# Minibinder variants against a cyanobacterial AB hydrolase-1 domain-containing protein

The target is an AB hydrolase-1 domain-containing protein from Cyanobacteriota.

Target sequence: MYQTNDVLWLNVNPAFKSFDIPLLKVLAKKHSVHYWEYQQSMDEARSLDDVLVLLHDYLKQCDRPVHLLGHGTGGLVALLYGDRHPERVKSLTLLSVGAYPAVDWQAHYYAQLRLLPCPRSILLKQTVYNLFGIQSPATVYQLRDVLESDLKTALPLHTLCRNRSLPPRSVSMPLLVCGGSDDVVIDQKLQTDWQPWLKPEDTLWQCPQGRYFFHYFQPEKVAHEISTFLQLKQSALTATV

Starting binder sequence: GKLSYPESESLMLRVLQRIALEEGLSGGKYEMTSEEYEEFLEEFIERTKDIEKDDVDEDKLVEHFRPIFLKRLGI

Folding the sequences together gives this model.
């Protein structure tokens, strides 16, 4: 039986899939959680439009609107889809997506690489710290490989979009925006710049001490915030407004 | 509390990025070797080791390190 509370998590960064799993497991205790992923061919440049078309083909088969959730570029895809097809989206939850949603970790990394006269290996190690916080040396080496894989396999938003080519926007469905309080990629300004675009029912939340992958390290706290938001959405629907 | 080693390195790169922007520098032509980078980082850590995390004044750090950074780049 199809449930009206279906949660759909979007992933367009295959190298980062494992970082979503702890949160999804916690959410699955209370929600019907589905996972949708897109993998870009290494031989082709793909557009955001292509991803949105494929997502729409999938969602056309659903009987009812779904809650769309995503981190980083997956969140950007959720945002753009909800803007284009609001009738199919019950709510949006965006993690590590700033008010200029084309700004992501790759954009930040390439800006540093272009500007700083430091060896690439040093900048990539610093990027591990920026995204994940302090890690053991063995984990740093593993995460560097994960970041290299993402540079090769993800949608290259830094090439396809200028930082401000996707301006801030409001959406018509309830919106939850989550970010890490210590995130240097999606920094405080990118998070607070959402404020003028939020509706009264929308929420901007910061995960204490979190960075770019705060949902991986604090999955219970993030799941609680998401579930609270989803419950408030249901309560508002039963109220006369 | 005081800055940890990774926090100091992160702060240093932020300071260097600001200097590079203000001086109009481009990477690639002015690349430091790993040894030069480590020496600069050691100097930065020594200068900042006694500063409380909440008392960091980035403007003063930029002023202090600008001539040092430019000298290491041969400018």
């Amino acid at each position: 039986m199809y449930q009206t509370n279906d949660v759909l998590w979007l992933n367009v960064n295959p190298a980062f899939k494992s970082f979503d799993i702890p949160l999804l497991k916690v959410l699955a205790k209370k929600h019907s959680v589905h996972y949708w992923e897109y993998q870009q061919s290494m031989d082709e440049a793909r557009s955001l439009d292509d991803v949105l078309v494929l997502l729409h083909d999938y969602l056309k088969q659903c009987d009812r609107p779904v809650h769309l959730l995503g981190h980083g570029t997956g969140g950007l895809v959720a945002l753009l889809y909800g803007d284009r097809h609001p009738e199919r989206v019950k709510s949006l939850t965006l993690l590590s997506v700033g008010a200029y949603p084309a700004v992501d970790w790759q954009a930040h990394y390439y800006a540093q690489l272009r500007l700083l006269p430091c060896p690439r290996s040093i900048l990539l190690k610093q990027t591990v710290y920026n995204l994940f916080g302090i890690q053991s040396p063995a984990t740093v080496y593993q995460l560097r490989d994960v970041l290299e894989s993402d540079l090769k396999t993800a949608l290259p938003l830094h090439t396809l979009c200028r930082n401000r080519s996707l301006p801030p926007r409001s959406v018509s469905m309830p919106l939850l925006v989550c970010g890490g309080s210590d995130d240097v990629v999606i920094d405080q300004k990118l998070q607070t710049d959402w404020q003028p675009w939020l509706k009264p029912e929308d929420t901007l939340w910061q995960c204490p001490q979190g960075r770019y992958f705060f949902h991986y390290f604090q999955p219970e706290k993030v799941a609680h915030e998401i579930s609270t938001f989803l419950q408030l959405k249901q309560s508002a629907l039963t109220a006369t407004v | 509390g005081k800055l940890s080693y990774p926090e100091s390195e992160s702060l240093m790169l932020r300071v260097l990025q600001r200097i590079a922007l203000e001086e109009g520098l481009s990477g690639g032509k002015y690349e430091m070797t790993s040894e030069e980078y480590e020496e600069f980082l050691e100097e930065f850590i020594e200068r900042t080791k006694d500063i409380e995390k909440d008392d960091v004044d980035e403007d003063k750090l930029v002023e202090h390190f600008r001539p040092i950074f430019l000298k290491r780049l041969g400018i």

Every gain, loss and neutral effect described here is a computational estimate, and the structures are likewise modelled rather than measured.

## Helix 1 near target Gln126 and Tyr129

The first mutant, Glu7→Ile, replaces a glutamate in the binder's first helix that only grazes target Tyr129. It is predicted to bind worse than its parent, the starting design, and cannot be placed reliably on the target. So marginal a contact does little to explain the loss, and the parent is kept.

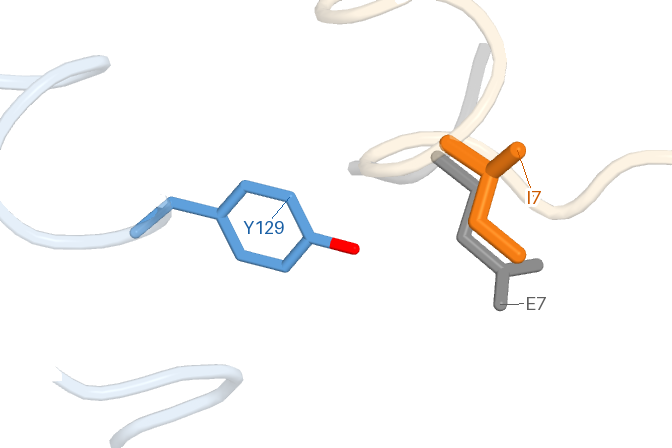
Glu7→Ile beside target Tyr129, with the old side chain in gray, the new one in orange and the target in blue. Throughout, dashed lines are the polar contacts of just the one model drawn; only those that persist from model to model count as bonds in the text.

Glu7→Asp/Leu13→Ala shortens the same glutamate and truncates a helix 1 leucine that rests against target Leu123 and Gln126. Predicted affinity is lower, and no dependable binding mode emerges. Alanine would remove much of the leucine's nonpolar surface, while aspartate keeps the charge but is less suited to a helix. Either mutation could be responsible.

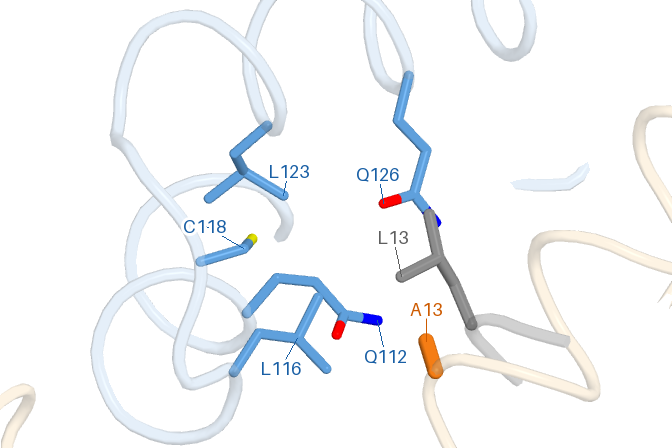
Leu13→Ala among target Gln112, Leu116, Cys118, Leu123 and Gln126.

## The binder's loop and helix 3 at target Pro117

Met32→Gln alters a binder loop residue whose backbone is hydrogen-bonded to the backbone of target Pro117. The mutant ranks lower, and its position on the target is uncertain. Glutamine has the same backbone groups as methionine, so the side chain probably matters too, perhaps because a nonpolar group helps hold the loop in place.

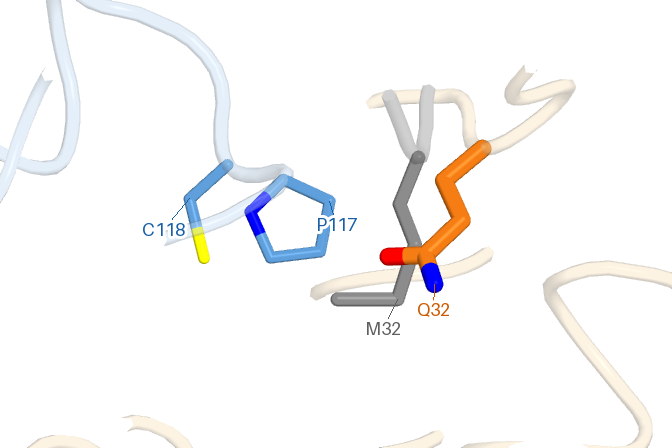
Met32→Gln, superimposed on the parent's pose, with target Pro117 and Cys118.

Met32→Pro puts a cyclic residue at the same backbone contact with target Pro117. This mutation is predicted to be harmful, leaving no well-defined complex. Proline lacks an amide hydrogen and restricts the main chain, which may disturb the pairing. Taken with the glutamine result, this suggests that methionine provides both a suitable backbone and a useful side chain.

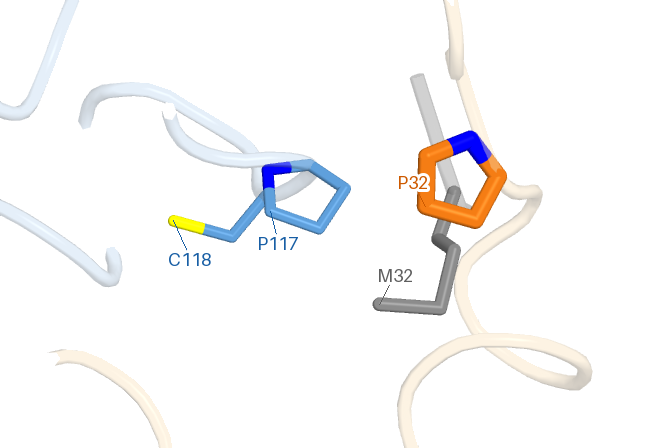
Met32→Pro next to target Pro117 and Cys118.

In the binder's third helix, Leu73→Gly removes a side chain that lies against target Pro117. Predicted binding is essentially unchanged, and the mutation is not carried forward. Gly73 has no persistent partner on the target, and binder Leu21 leaves target Leu115. However, binder Leu16 and Ala20 now meet target Pro117, and binder Glu9 forms a salt bridge with target Lys125. These helix 1 contacts may compensate for what is lost.

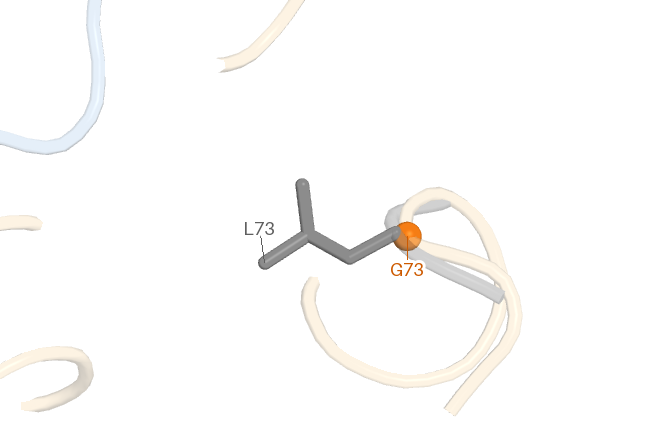
Leu73→Gly, with the parent binder superimposed on the mutant's pose.

## The margins of the interface

Glu9→Leu/Ala20→Ser changes two lightly engaged residues of helix 1: the glutamate brushes target Ile122 and Gln126, and the alanine just reaches target Leu115. The pair is predicted to bind worse and gives no trustworthy pose. Leucine cannot form a salt bridge with nearby target Lys125, and serine is more polar and less helix-favoring than alanine, but these possible costs cannot be separated.

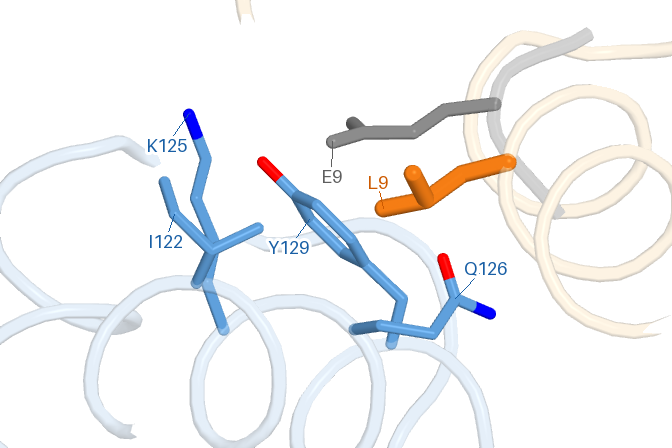
Glu9→Leu with target Ile122, Lys125, Gln126 and Tyr129.

Glu7→Ser places a small polar residue where the binder's glutamate skims target Tyr129. Predicted binding is reduced, and the complex is poorly defined. Since nonpolar and polar replacements both rank below glutamate, its charge or its contribution to the helix may matter more than its faint contact implies.

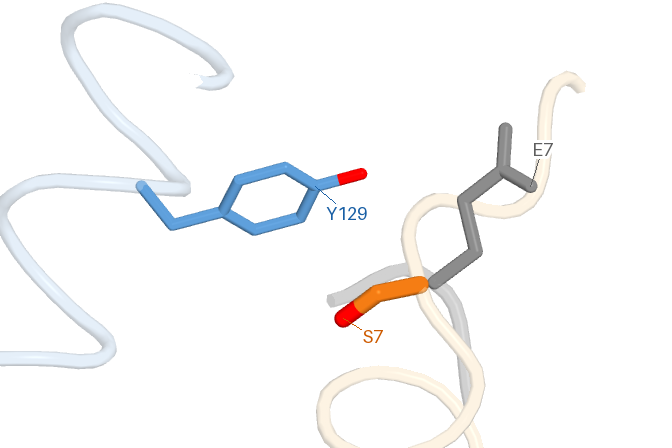
Glu7→Ser, overlaid on the parent's pose, near target Tyr129.

Thr33→Ile modifies a binder loop residue in glancing contact with target Pro119. The mutation is predicted to be harmless, though it offers no advantage and is not retained. Ile33 makes no lasting contact with the target, so its added nonpolar surface probably goes unused.

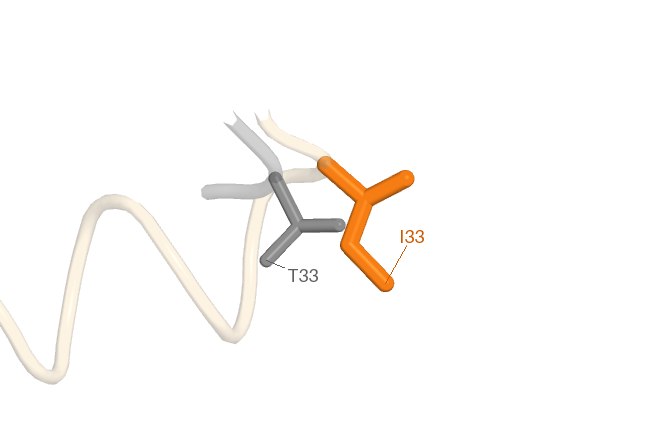
Thr33→Ile in the binder's loop.

## Helix 2 and the loop along target Arg114 to Ile122

Tyr37→Arg replaces an aromatic residue of the binder's second helix that sits against target Cys118 and Ile122. The mutant ranks lower than the parent and has no reliable bound arrangement. A flexible, charged side chain is probably a poor substitute for a ring on this largely nonpolar patch.

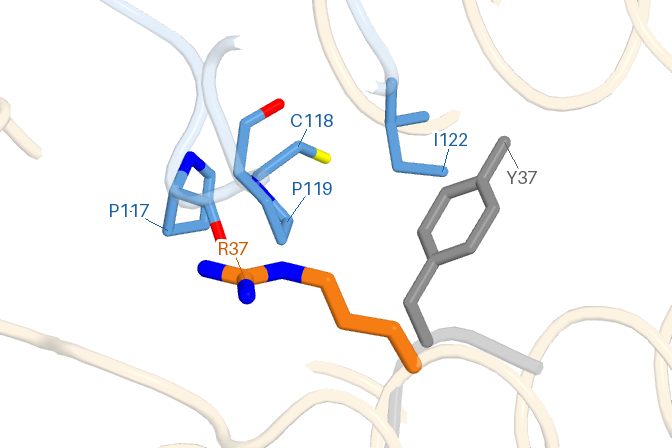
Tyr37→Arg, placed on the parent's pose, with target Pro117, Cys118, Pro119 and Ile122.

Ser26→Tyr enlarges a binder loop residue that lightly touches target Arg114 and Leu115. Predicted affinity stays about the same, so serine remains. The tyrosine does settle against target Leu115, which illustrates that an added contact need not improve a design. Its benefit may be offset by the cost of accommodating a bulky ring in the loop.

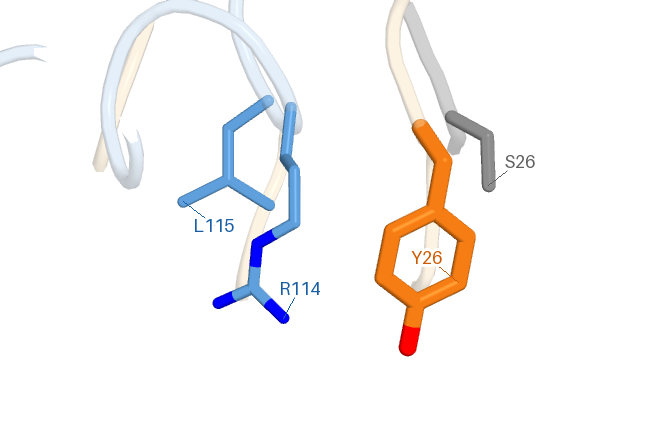
Ser26→Tyr beside target Arg114 and Leu115.

## The helical faces of the binder

Ser10→Ile changes a helix 1 residue that already lies against target Tyr129. Predicted affinity is much higher, and this mutant becomes the parent. Ile10 keeps the contact with target Tyr129 and extends to target Ile134. Elsewhere, binder Glu7 also meets that isoleucine, binder Glu9 forms a salt bridge with target Lys125, and binder Gln17 hydrogen-bonds to target Gln112. The branched hydrocarbon probably fills a nonpolar site that serine covers poorly, seating the helix better along its length.

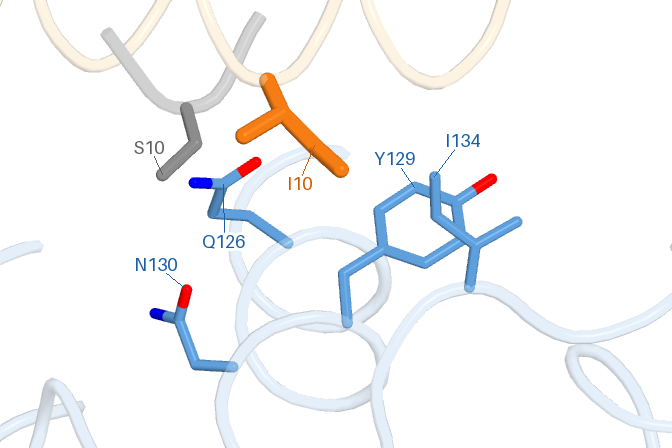
Ser10→Ile among target Gln126, Tyr129, Asn130 and Ile134.

On this parent, Leu13→Asn/Leu73→Tyr replaces leucines that contact target Gln126 and Pro117, respectively. The mutant is predicted to bind far worse. Both new residues keep those partners, although binder Tyr37 loses touch with target Pro119. A polar amide at position 13 may be costly to bury, and the earlier tolerance of glycine at position 73 makes the asparagine a plausible cause. Tolerating a smaller residue does not imply room for tyrosine, however, so the cause remains unresolved.

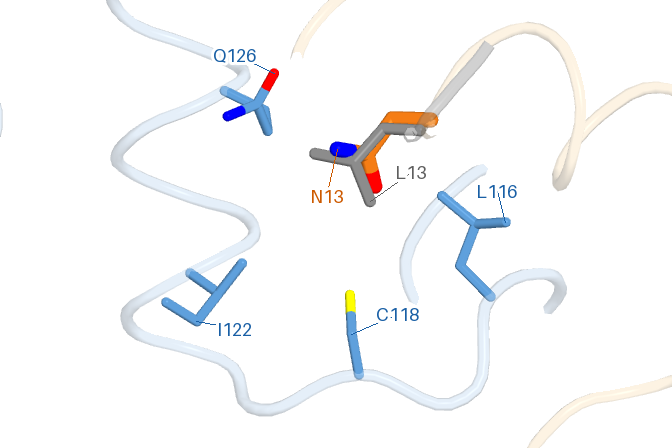
Leu13→Asn with target Leu116, Cys118, Ile122 and Gln126.

Tyr37→Ser removes the helix 2 ring, which in the present parent covers target Cys118, Pro119 and Ile122. Predicted binding is sharply reduced, and no convincing complex is obtained. Serine retains a hydroxyl but is presumably too short to reach across this patch. As with arginine, the result points to a need for broad nonpolar surface.

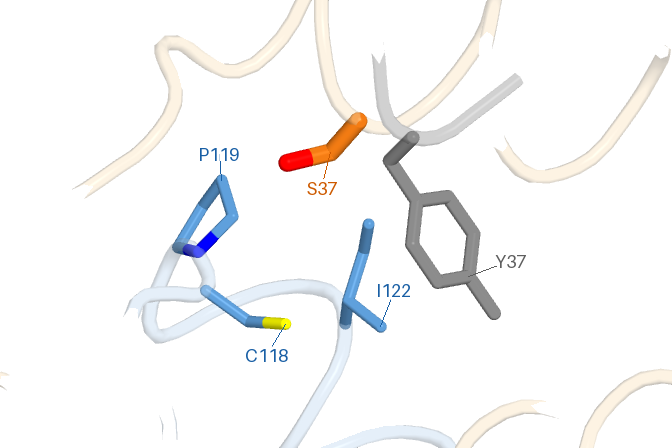
Tyr37→Ser facing target Cys118, Pro119 and Ile122.

## The loop beside target Arg114

Gly28→Glu adds an acidic side chain at a binder loop position that scarcely contacts target Arg114. The mutation is predicted to be helpful and joins Ile10 in the parent. Glu28 still only grazes the arginine, so direct contacts do not account for the gain. Longer-range attraction between the opposite charges is one possibility.

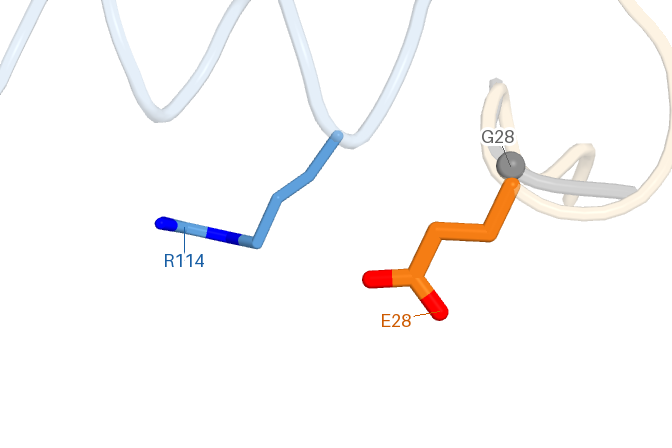
Gly28→Glu near target Arg114.

## Helices 1 and 2 across target Leu115 to Gln126

Glu9→Phe/Leu16→Ile replaces the binder's salt-bridge partner for target Lys125, together with a leucine at the fringe of target Leu116 and Cys118. This mutant ranks far lower and cannot be positioned with confidence. Loss of the charge pair would be consistent with the earlier mutant carrying Leu9, but neither tests position 9 alone. The β-branched isoleucine may also fit poorly at position 16.

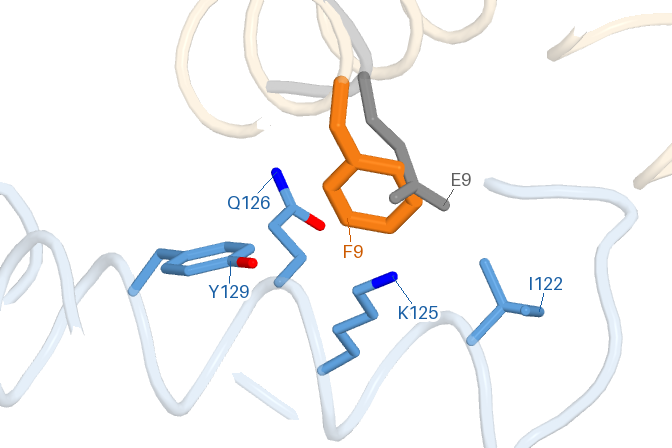
Glu9→Phe with target Ile122, Lys125, Gln126 and Tyr129.

Leu13→Ile/Ala20→Phe alters helix 1 residues that rest on target Gln126 and Leu115, respectively. Predicted binding is improved, and both mutations pass into the parent. Ile13 stays against target Gln126, while Phe20 spans target Leu115 and Pro117. Binder Leu16 now engages target Leu116 and Pro117, and binder Gln17 lies against target Leu115, whereas binder Phe69 loses its contact with the proline. The new ring may let helix 1 cover this nonpolar stretch more fully, although its contribution cannot be distinguished from that of Ile13.

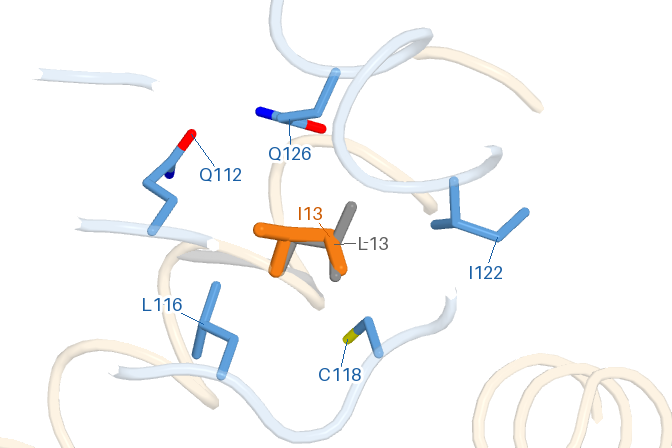
Leu13→Ile among target Gln112, Leu116, Cys118, Ile122 and Gln126.

Tyr37→Leu substitutes an aliphatic side chain for the binder's ring over target Cys118, Pro119 and Ile122. Predicted affinity is lower, and tyrosine is kept. Leu37 nevertheless touches the same residues, binder Glu9 gains a hydrogen bond to target Tyr129, and binder Glu28 settles against target Arg114 with a hydrogen bond between their backbones. The contacts alone therefore do not explain the decline. Together with the arginine and serine mutants, the result suggests that tyrosine's size and flat shape matter beyond simple hydrophobicity.

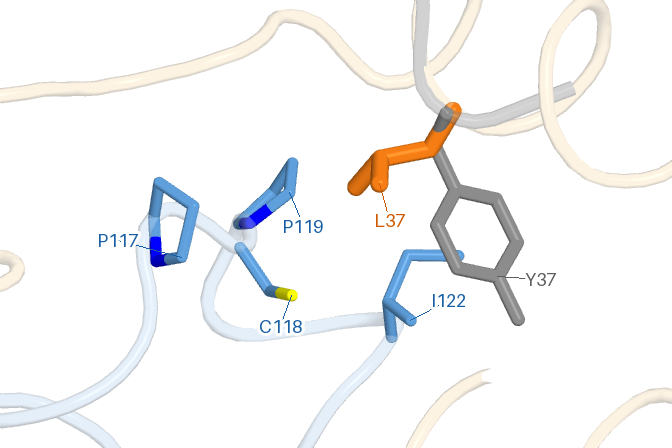
Tyr37→Leu against target Pro117, Cys118, Pro119 and Ile122.

## The interface as a whole

The highest-ranked design carries Ser10→Ile/Leu13→Ile/Ala20→Phe/Gly28→Glu. It is predicted to bind far better than the starting design, and its interface is modelled with confidence.

Final binder sequence: GKLSYPESEILMIRVLQRIFLEEGLSGEKYEMTSEEYEEFLEEFIERTKDIEKDDVDEDKLVEHFRPIFLKRLGI

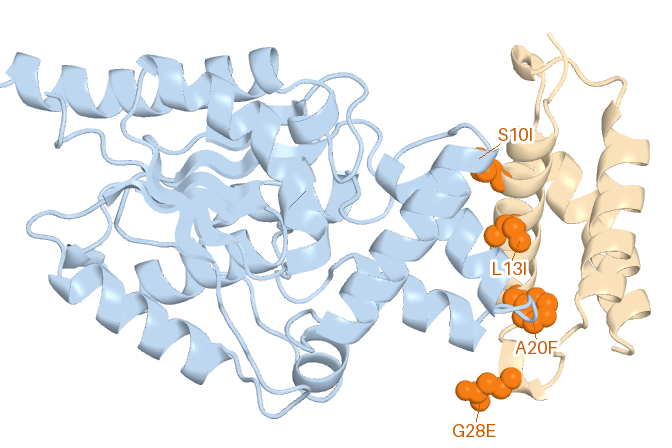
The complete final complex, with the target in pale blue, the binder in pale orange and the side chains that differ from the start as orange spheres.

The predictions favor a binder that lays a largely nonpolar face of helix 1 along the target. The clearest preference is for isoleucine over serine at binder position 10, which joins binder Pro6 against target Tyr129 and Ile134. Further along, binder Ile13 and Phe20 are favored as a pair, the first against target Gln126 and the second over target Leu115 and Pro117, with binder Leu16 and Leu21 completing the cover of that stretch. Polar contacts flank this face, with binder Glu9 paired to target Lys125 and binder Gln17 hydrogen-bonded to target Gln112.

Beyond helix 1, the favored binder uses its loop to engage the target's main chain: Ser26 bonds to target Arg114, Gly27 to target Arg114 and Leu115, and Met32 to target Pro117. Glutamate is preferred to glycine at binder position 28. At binder position 37, tyrosine outranks every alternative tried against target Cys118, Pro119 and Ile122.

The predictions argue against replacing binder Glu7, Met32 or Tyr37. With less certainty, because the evidence comes from paired mutations, they also disfavor a small or polar residue at binder position 13 and a nonpolar one at position 9. Added bulk at binder positions 26 and 33 brings no predicted benefit, so extra hydrophobic surface appears best placed on helix 1, where it faces the target's nonpolar side chains.